Fitting a helical minibinder to a Phytophthora START domain-containing protein

The site on this START domain-containing protein from Phytophthora posed the problem of covering a largely nonpolar surface, formed by helices and neighbouring loops, while also satisfying the acidic side chains and backbone groups along its margins. The starting design, a 67-residue minibinder, addressed it mainly with its second helix. All structures described here were generated by computer, and the effects on binding were predicted from them rather than measured.

Target sequence: MSAGRLRDEHYRYIDVQGAEAYERHAGQEFEVSELVTGSPSAVFDAWIHDVWLAGGDQVHEGTGRGYVGSVRRVPLGVEEEILSAGLPEESAQDQEDSSTKISSICYRVRKPGPFPLESHLAMVRFVDAGDPADRTPKTLVIWTVKTEMSRACNWLHCGGLVRLIFRTALKTFLRSLAKEAAKK

Starting binder sequence: NELTREEIIERLEEILEELEEKREKGEGDPLETSRKIPMASVLLGFVKIGVKVTDEQFEDFLDWIDQ

The predicted pose of the binder on its target:
């Protein structure tokens, strides 16, 4: 069972409009998740820097802490764009009511390169998952994607394999992020 | 000078083996290796199911891998 059903409780999201747009988007959904050492705020920033910015060349610069409007070009002519973000709260006490506030990043593939995609919309969520017994801050990163395949891919019934390939890659990104975070 | 599907697969498998060995031995920048492994894996998986990649696209990918 995935921990990250978006449509269950929209009020839990800082970026309500992004969550609603994701829920209404067409396509088959897949999800990966990983527990990452760090507060939601720290892990949000680490994902932006280590996964988004480091993974490609900027075609358009984004604005703000969520880099909304950032377009990156990754290998094979693929372009991805951050559409919206729910920014994590920071305070002097480093404390918010995390039970009602989920930070997130929504992005899309705007140019699929050679890949057989009609659309590809993603939402990455950063959920406080601290273990009271451990006292080490932990964040559950939930990366969900809705993908519409090309008609040729659908006629050949290879959509499941395509999703498995993407799912495996996203899990590898998250495991790497978690591994680097744990070294601190 | 067009690479066949099989030649691209073989090259990608070699790249992945090299990257995974670097990761195991702790050589190089671990963040770079962590980005390159999943990208090479995605490309390999798609080429295996028949996605065609031009020579220019593959050369750009190889250039990126060597950065």
């Amino acid at each position: 069972m995935s921990a990250g059903r978006l449509r269950d409780e929209h009020y839990r999201y800082i970026d309500v409009q992004g969550a609603e747009a994701y829920e209404r988007h067409a396509g088959q959904e897949f999800e990966v998740s990983e527990l990452v050492t760090g507060s939601p705020s720290a892990v949000f920033d680490a994902w932006i820097h280590d996964v988004w910015l480091a993974g490609g060349d900027q075609v358009h610069e984004g604005t703000g802490r969520g880099y909304v409007g950032s377009v990156r070009r990754v290998p094979l002519g693929v372009e991805e764009e951050i559409l919206s973000a729910g920014l994590p709260e920071e305070s002097a006490q480093d404390q918010e009511d995390s039970s009602t506030k989920i930070s997130s990043i929504c992005y899309r593939v705007r140019k699929p390169g050679p890949f057989p995609l009609e659309s590809h919309l993603a939402m990455v969520r950063f959920v406080d998952a601290g273990d009271p017994a451990d006292r080490t801050p932990k964040t559950l990163v939930i990366w969900t994607v809705k993908t519409e395949m090309s008609r040729a891919c659908n006629w050949l019934h290879c959509g499941g394999l395509v999703r498995l390939i993407f799912r495996t890659a996203l899990k590898t990104f998250l495991r790497s992020l978690a591994k680097e975070a744990a070294k601190k | 000078n067009e690479l066949t599907r099989e030649e691209i697969i073989e090259r990608l498998e070699e790249i992945l083996e090299e990257l995974e060995e670097k990761r195991e031995k702790g050589e190089g920048d671990p963040l770079e290796t962590s980005r390159k492994i999943p990208m090479a894996s995605v490309l390999l998986g798609f080429v295996k199911i028949g996605v065609k990649v031009t020579d220019e696209q593959f050369e750009d990918f190889l250039d990126w891998i060597d950065q």

The first variant carried arginine in place of Gln67, at the binder's C-terminus, and predicted binding was improved. The glutamine had made no lasting contact with the target, whereas the longer, positively charged arginine formed a salt bridge with target Asp57. That pairing probably accounted for the gain, and the variant became the running best.

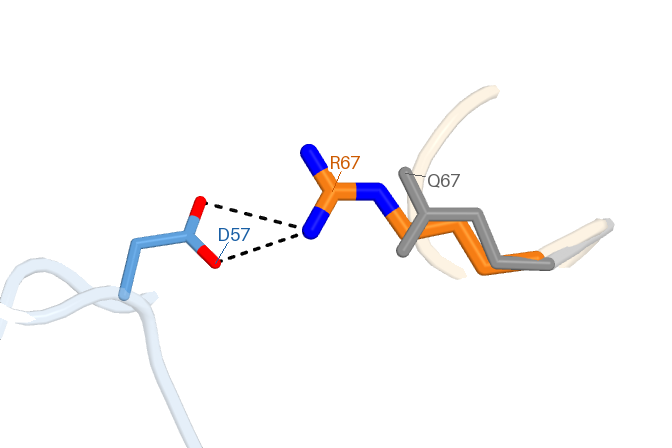
Arginine in place of Gln67 near target Asp57, with the old side chain in gray, the new one in orange and the target in blue. Each close-up shows one of several predicted models, with close polar atoms joined by dashes; the text follows the consensus of the predictions, so the two can differ.

With phenylalanine in place of Val42, in the second helix, the design was expected to be a much weaker binder. The valine had rested against target Phe115, Ile165 and Phe166, and after the replacement the complex could not be modelled reliably. An aromatic ring was presumably too large for the space among them, and valine was retained.

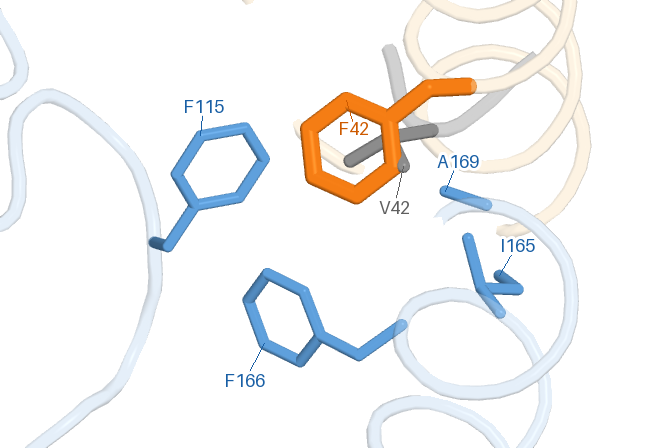
Phenylalanine in place of Val42, with target Phe115, Ile165, Phe166 and Ala169.

Methionine in place of Ile8 left predicted binding essentially unchanged. Neither residue at this position in the first helix engaged the target consistently, so exchanging one nonpolar side chain for another offered the interface little. The replacement was not kept.

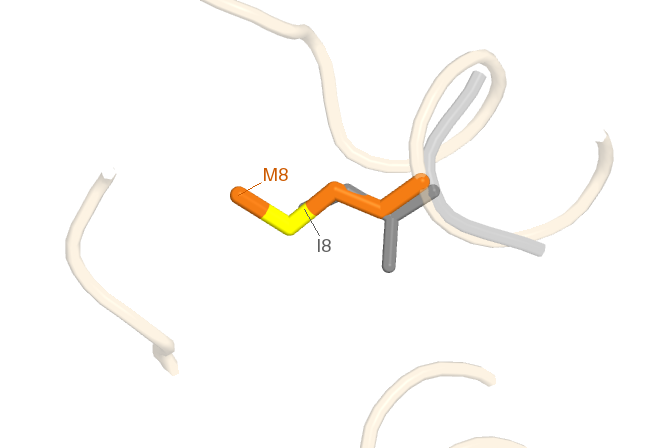
Methionine in place of Ile8, with no target residue near enough to be drawn.

Leucine in place of Phe46, in the second helix, gave a better predicted binder. The phenylalanine had touched target Phe115, Pro116, Val162, Ile165 and Phe166, of which leucine kept Phe115, Val162 and Phe166. Elsewhere, binder Arg35 gained a hydrogen bond to the backbone of target Asp50. The smaller side chain may have let the helix settle more favourably while preserving the hydrophobic contact. Leu46 joined Arg67 in the running best.

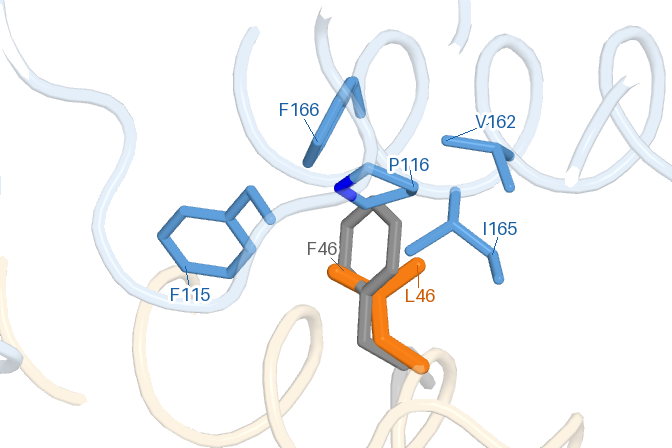
Leucine in place of Phe46, with target Phe115, Pro116, Val162, Ile165 and Phe166.

When tyrosine was put in place of Ile49, predicted binding was greatly reduced. The isoleucine, at the end of the second helix, had lain against target Leu161, but the tyrosine variant yielded no dependable arrangement of the two proteins. A long ring tipped with a polar hydroxyl may have suited this aliphatic contact poorly, and the isoleucine stayed.

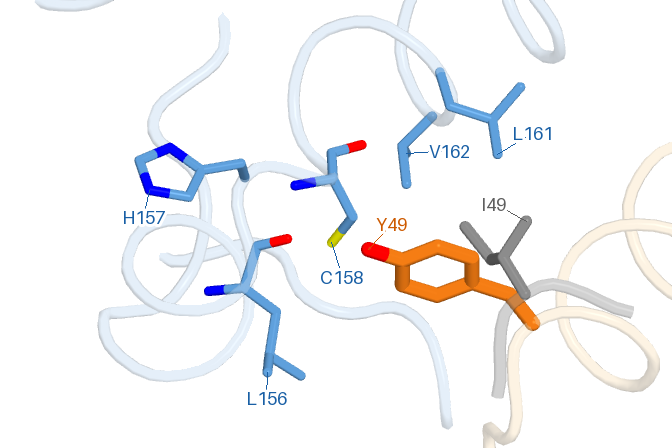
Tyrosine in place of Ile49, with target Leu156, His157, Cys158, Leu161 and Val162.

Alanine in place of Val42 made little difference to predicted binding. The valine's contacts with target Phe115, Ile165 and Phe166 dwindled to a glancing touch on Ile165. Considered alongside the phenylalanine variant, this suggested that the position tolerated empty space much better than excess bulk. The running best kept valine.

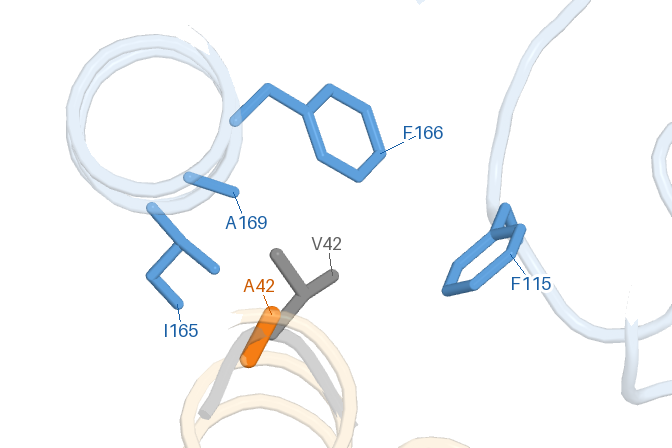
Alanine in place of Val42, with target Phe115, Ile165, Phe166 and Ala169.

The variant with asparagine in place of Asp60, in the third helix, was a poorer predicted binder and was set aside. The aspartate had formed a hydrogen bond with the backbone of target Leu76, while asparagine held no persistent contact. A carboxylate is a stronger acceptor for a backbone NH than a neutral amide of similar shape, which may have contributed to the loss.

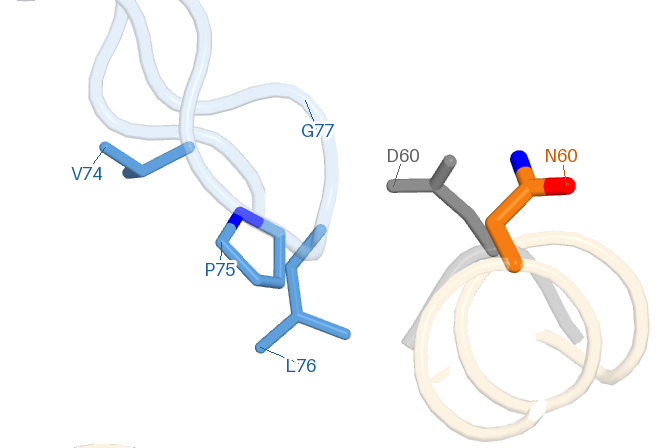
Asparagine in place of Asp60, with target Val74, Pro75, Leu76 and Gly77.

Tyrosine in place of Arg35, in the second helix, sharply reduced predicted binding. The arginine had both hydrogen-bonded to the backbone of target Asp50 and lain against Ala54 and Phe173. With tyrosine, the binder's placement became uncertain. A rigid, neutral ring probably could not reproduce the reach and hydrogen bonding of arginine, which was retained.

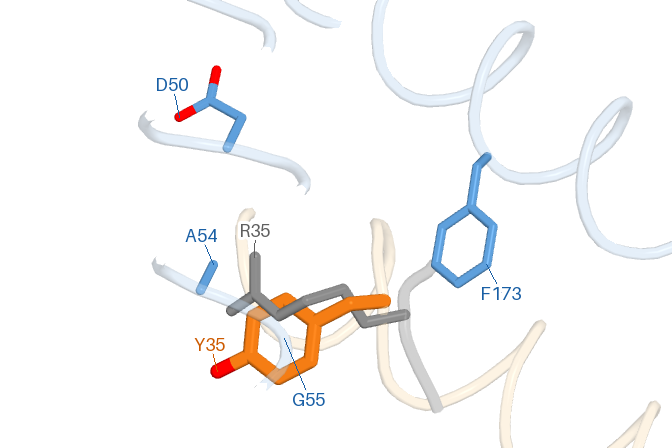
Tyrosine in place of Arg35, with target Asp50, Ala54, Gly55 and Phe173.

With alanine in place of Pro38, midway along the second helix, the design was expected to be a much stronger binder. Proline had contacted target Ala169, Thr172 and Phe173, and alanine met only Ala169. However, binder Leu31 now reached target Ser176, and binder Arg35 reached target Gly55. Proline lacks the amide hydrogen needed for regular helical hydrogen bonding, whereas alanine is compact and favours a helix, so the replacement plausibly allowed the whole segment to seat better. This variant became the running best.

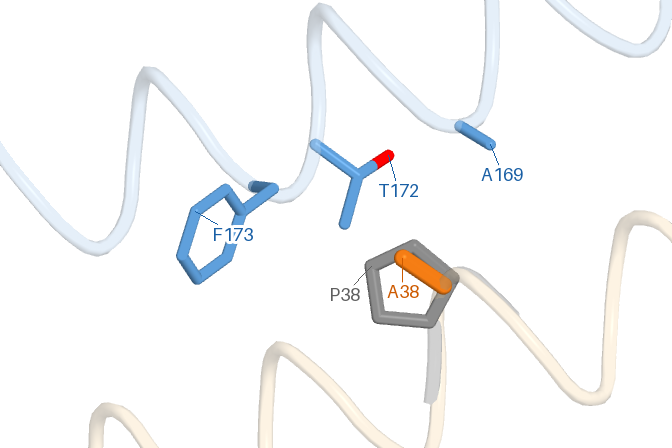
Alanine in place of Pro38, with target Ala169, Thr172 and Phe173.

Predicted binding was about the same with serine in place of Ala40. Although this position belonged to the second helix, neither residue made regular contact with the target, and the added hydroxyl found no partner there. Alanine was kept.

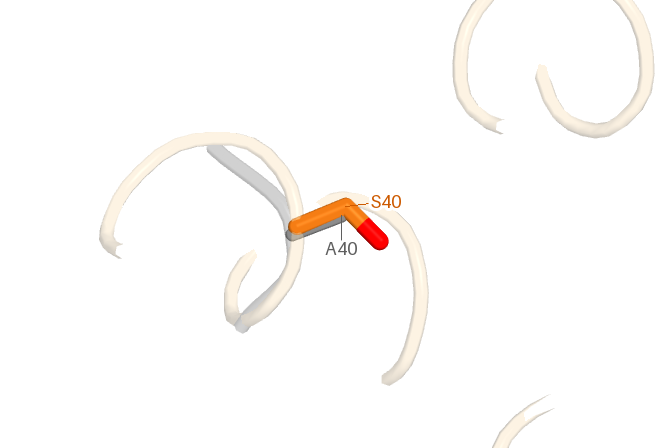
Serine in place of Ala40, with no target residue near enough to be drawn.

Glutamate in place of Lys52, in the loop after the second helix, produced neither a better nor a poorer predicted binder. Both residues only grazed target Pro114. With no charged partner in contact, reversing the charge apparently mattered little, and the replacement was not carried forward.

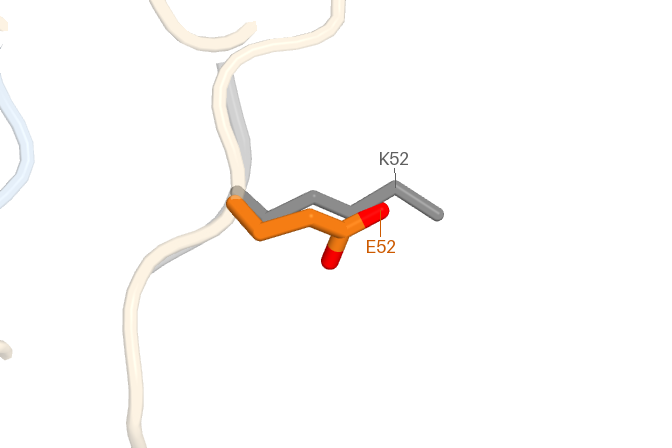
Glutamate in place of Lys52, with no target residue near enough to be drawn.

Valine in place of Ile15, in the first helix, had no appreciable effect on predicted binding and was not adopted. Neither side chain maintained contact with the target. The hydrogen bond from binder Asp60 to the backbone of target Leu76 nevertheless disappeared, for reasons the contacts did not reveal. Its loss without evident cost suggested that this bond alone might not explain the result with Asn60.

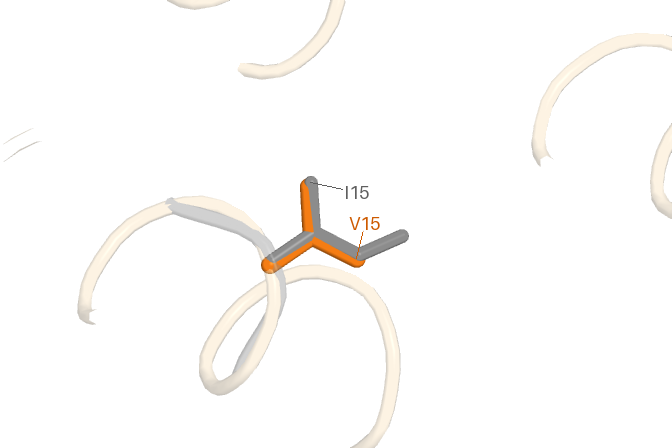
Valine in place of Ile15, with no target residue near enough to be drawn.

For alanine in place of Ser34, in the second helix, predicted binding was effectively unchanged. Alanine preserved the serine's contact with target Phe173 but gave up its hydrogen bond to Ser176. That bond may have offered little over bonding to water, or alanine's preference for helices may have offset its loss. Serine remained in the running best.

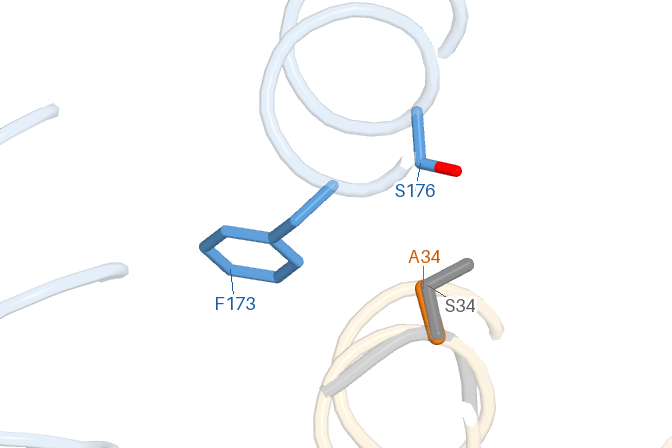
Alanine in place of Ser34, with target Phe173 and Ser176.

Lysine in place of Arg35 gave a far poorer predicted binder and was discarded. Arginine had been bonded to the backbone of target Asp50 while lying along Ala54, Gly55 and Phe173, and no trustworthy complex emerged with lysine. Positive charge alone therefore seemed insufficient, pointing to a role for arginine's length and its flat guanidinium group.

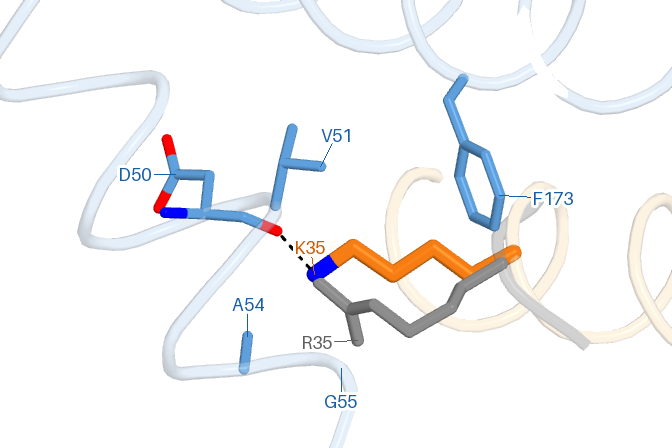
Lysine in place of Arg35, with target Asp50, Val51, Ala54, Gly55 and Phe173.

The design with phenylalanine in place of Arg35 was expected to be a markedly weaker binder. The ring still met target Gly55 and Phe173, but the Ala54 contact and the hydrogen bond to the Asp50 backbone were gone. Together with the tyrosine and lysine variants, this implied that the position called for arginine's combination of packing and hydrogen bonding. Arginine was again retained.

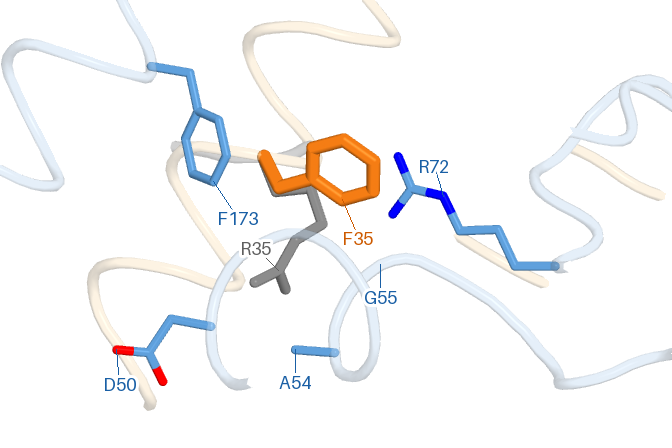
Phenylalanine in place of Arg35, with target Asp50, Ala54, Gly55, Arg72 and Phe173.

The best design overall combined Ala38, Leu46 and Arg67. It was a far better predicted binder than the starting design, and its interface was modelled with confidence. The salt bridge from Arg67 was not among its final contacts, however, so the persistence of that pairing was uncertain.

Final binder sequence: NELTREEIIERLEEILEELEEKREKGEGDPLETSRKIAMASVLLGLVKIGVKVTDEQFEDFLDWIDR

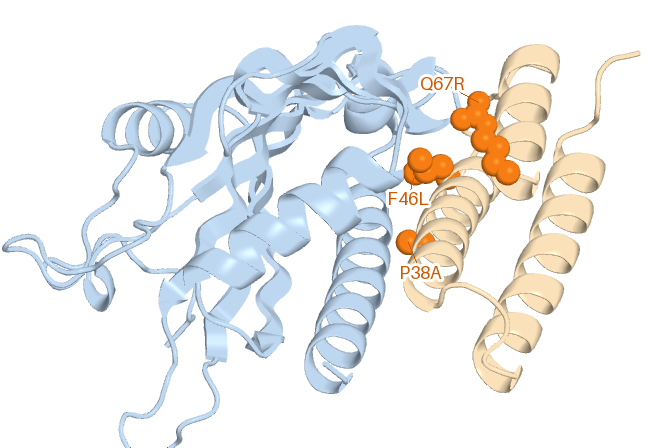
The whole final complex, with the target in pale blue, the binder in pale orange and the side chains that differ from the start as orange spheres.

Taken together, the predictions favoured a regular second helix presenting modestly sized nonpolar side chains: alanine at binder position 38 against target Ala169, valine or alanine at 42 near Ile165, leucine at 46 against Phe115, Val162 and Phe166, and isoleucine at 49 against Leu161. Among charged residues, they favoured arginine at 35 beside the target Asp50 backbone and Phe173, aspartate at 60 near the Leu76 backbone and, more tentatively, arginine at 67. Binder Pro30 and Leu31 near target Glu180, and Met39, Leu43, Phe61 and Trp64 around target Pro75 and Leu76, extended the interface but were never varied. The features to avoid, on these predictions, were proline at 38, aromatic rings at 35, 42, 46 and 49, lysine at 35 and asparagine at 60.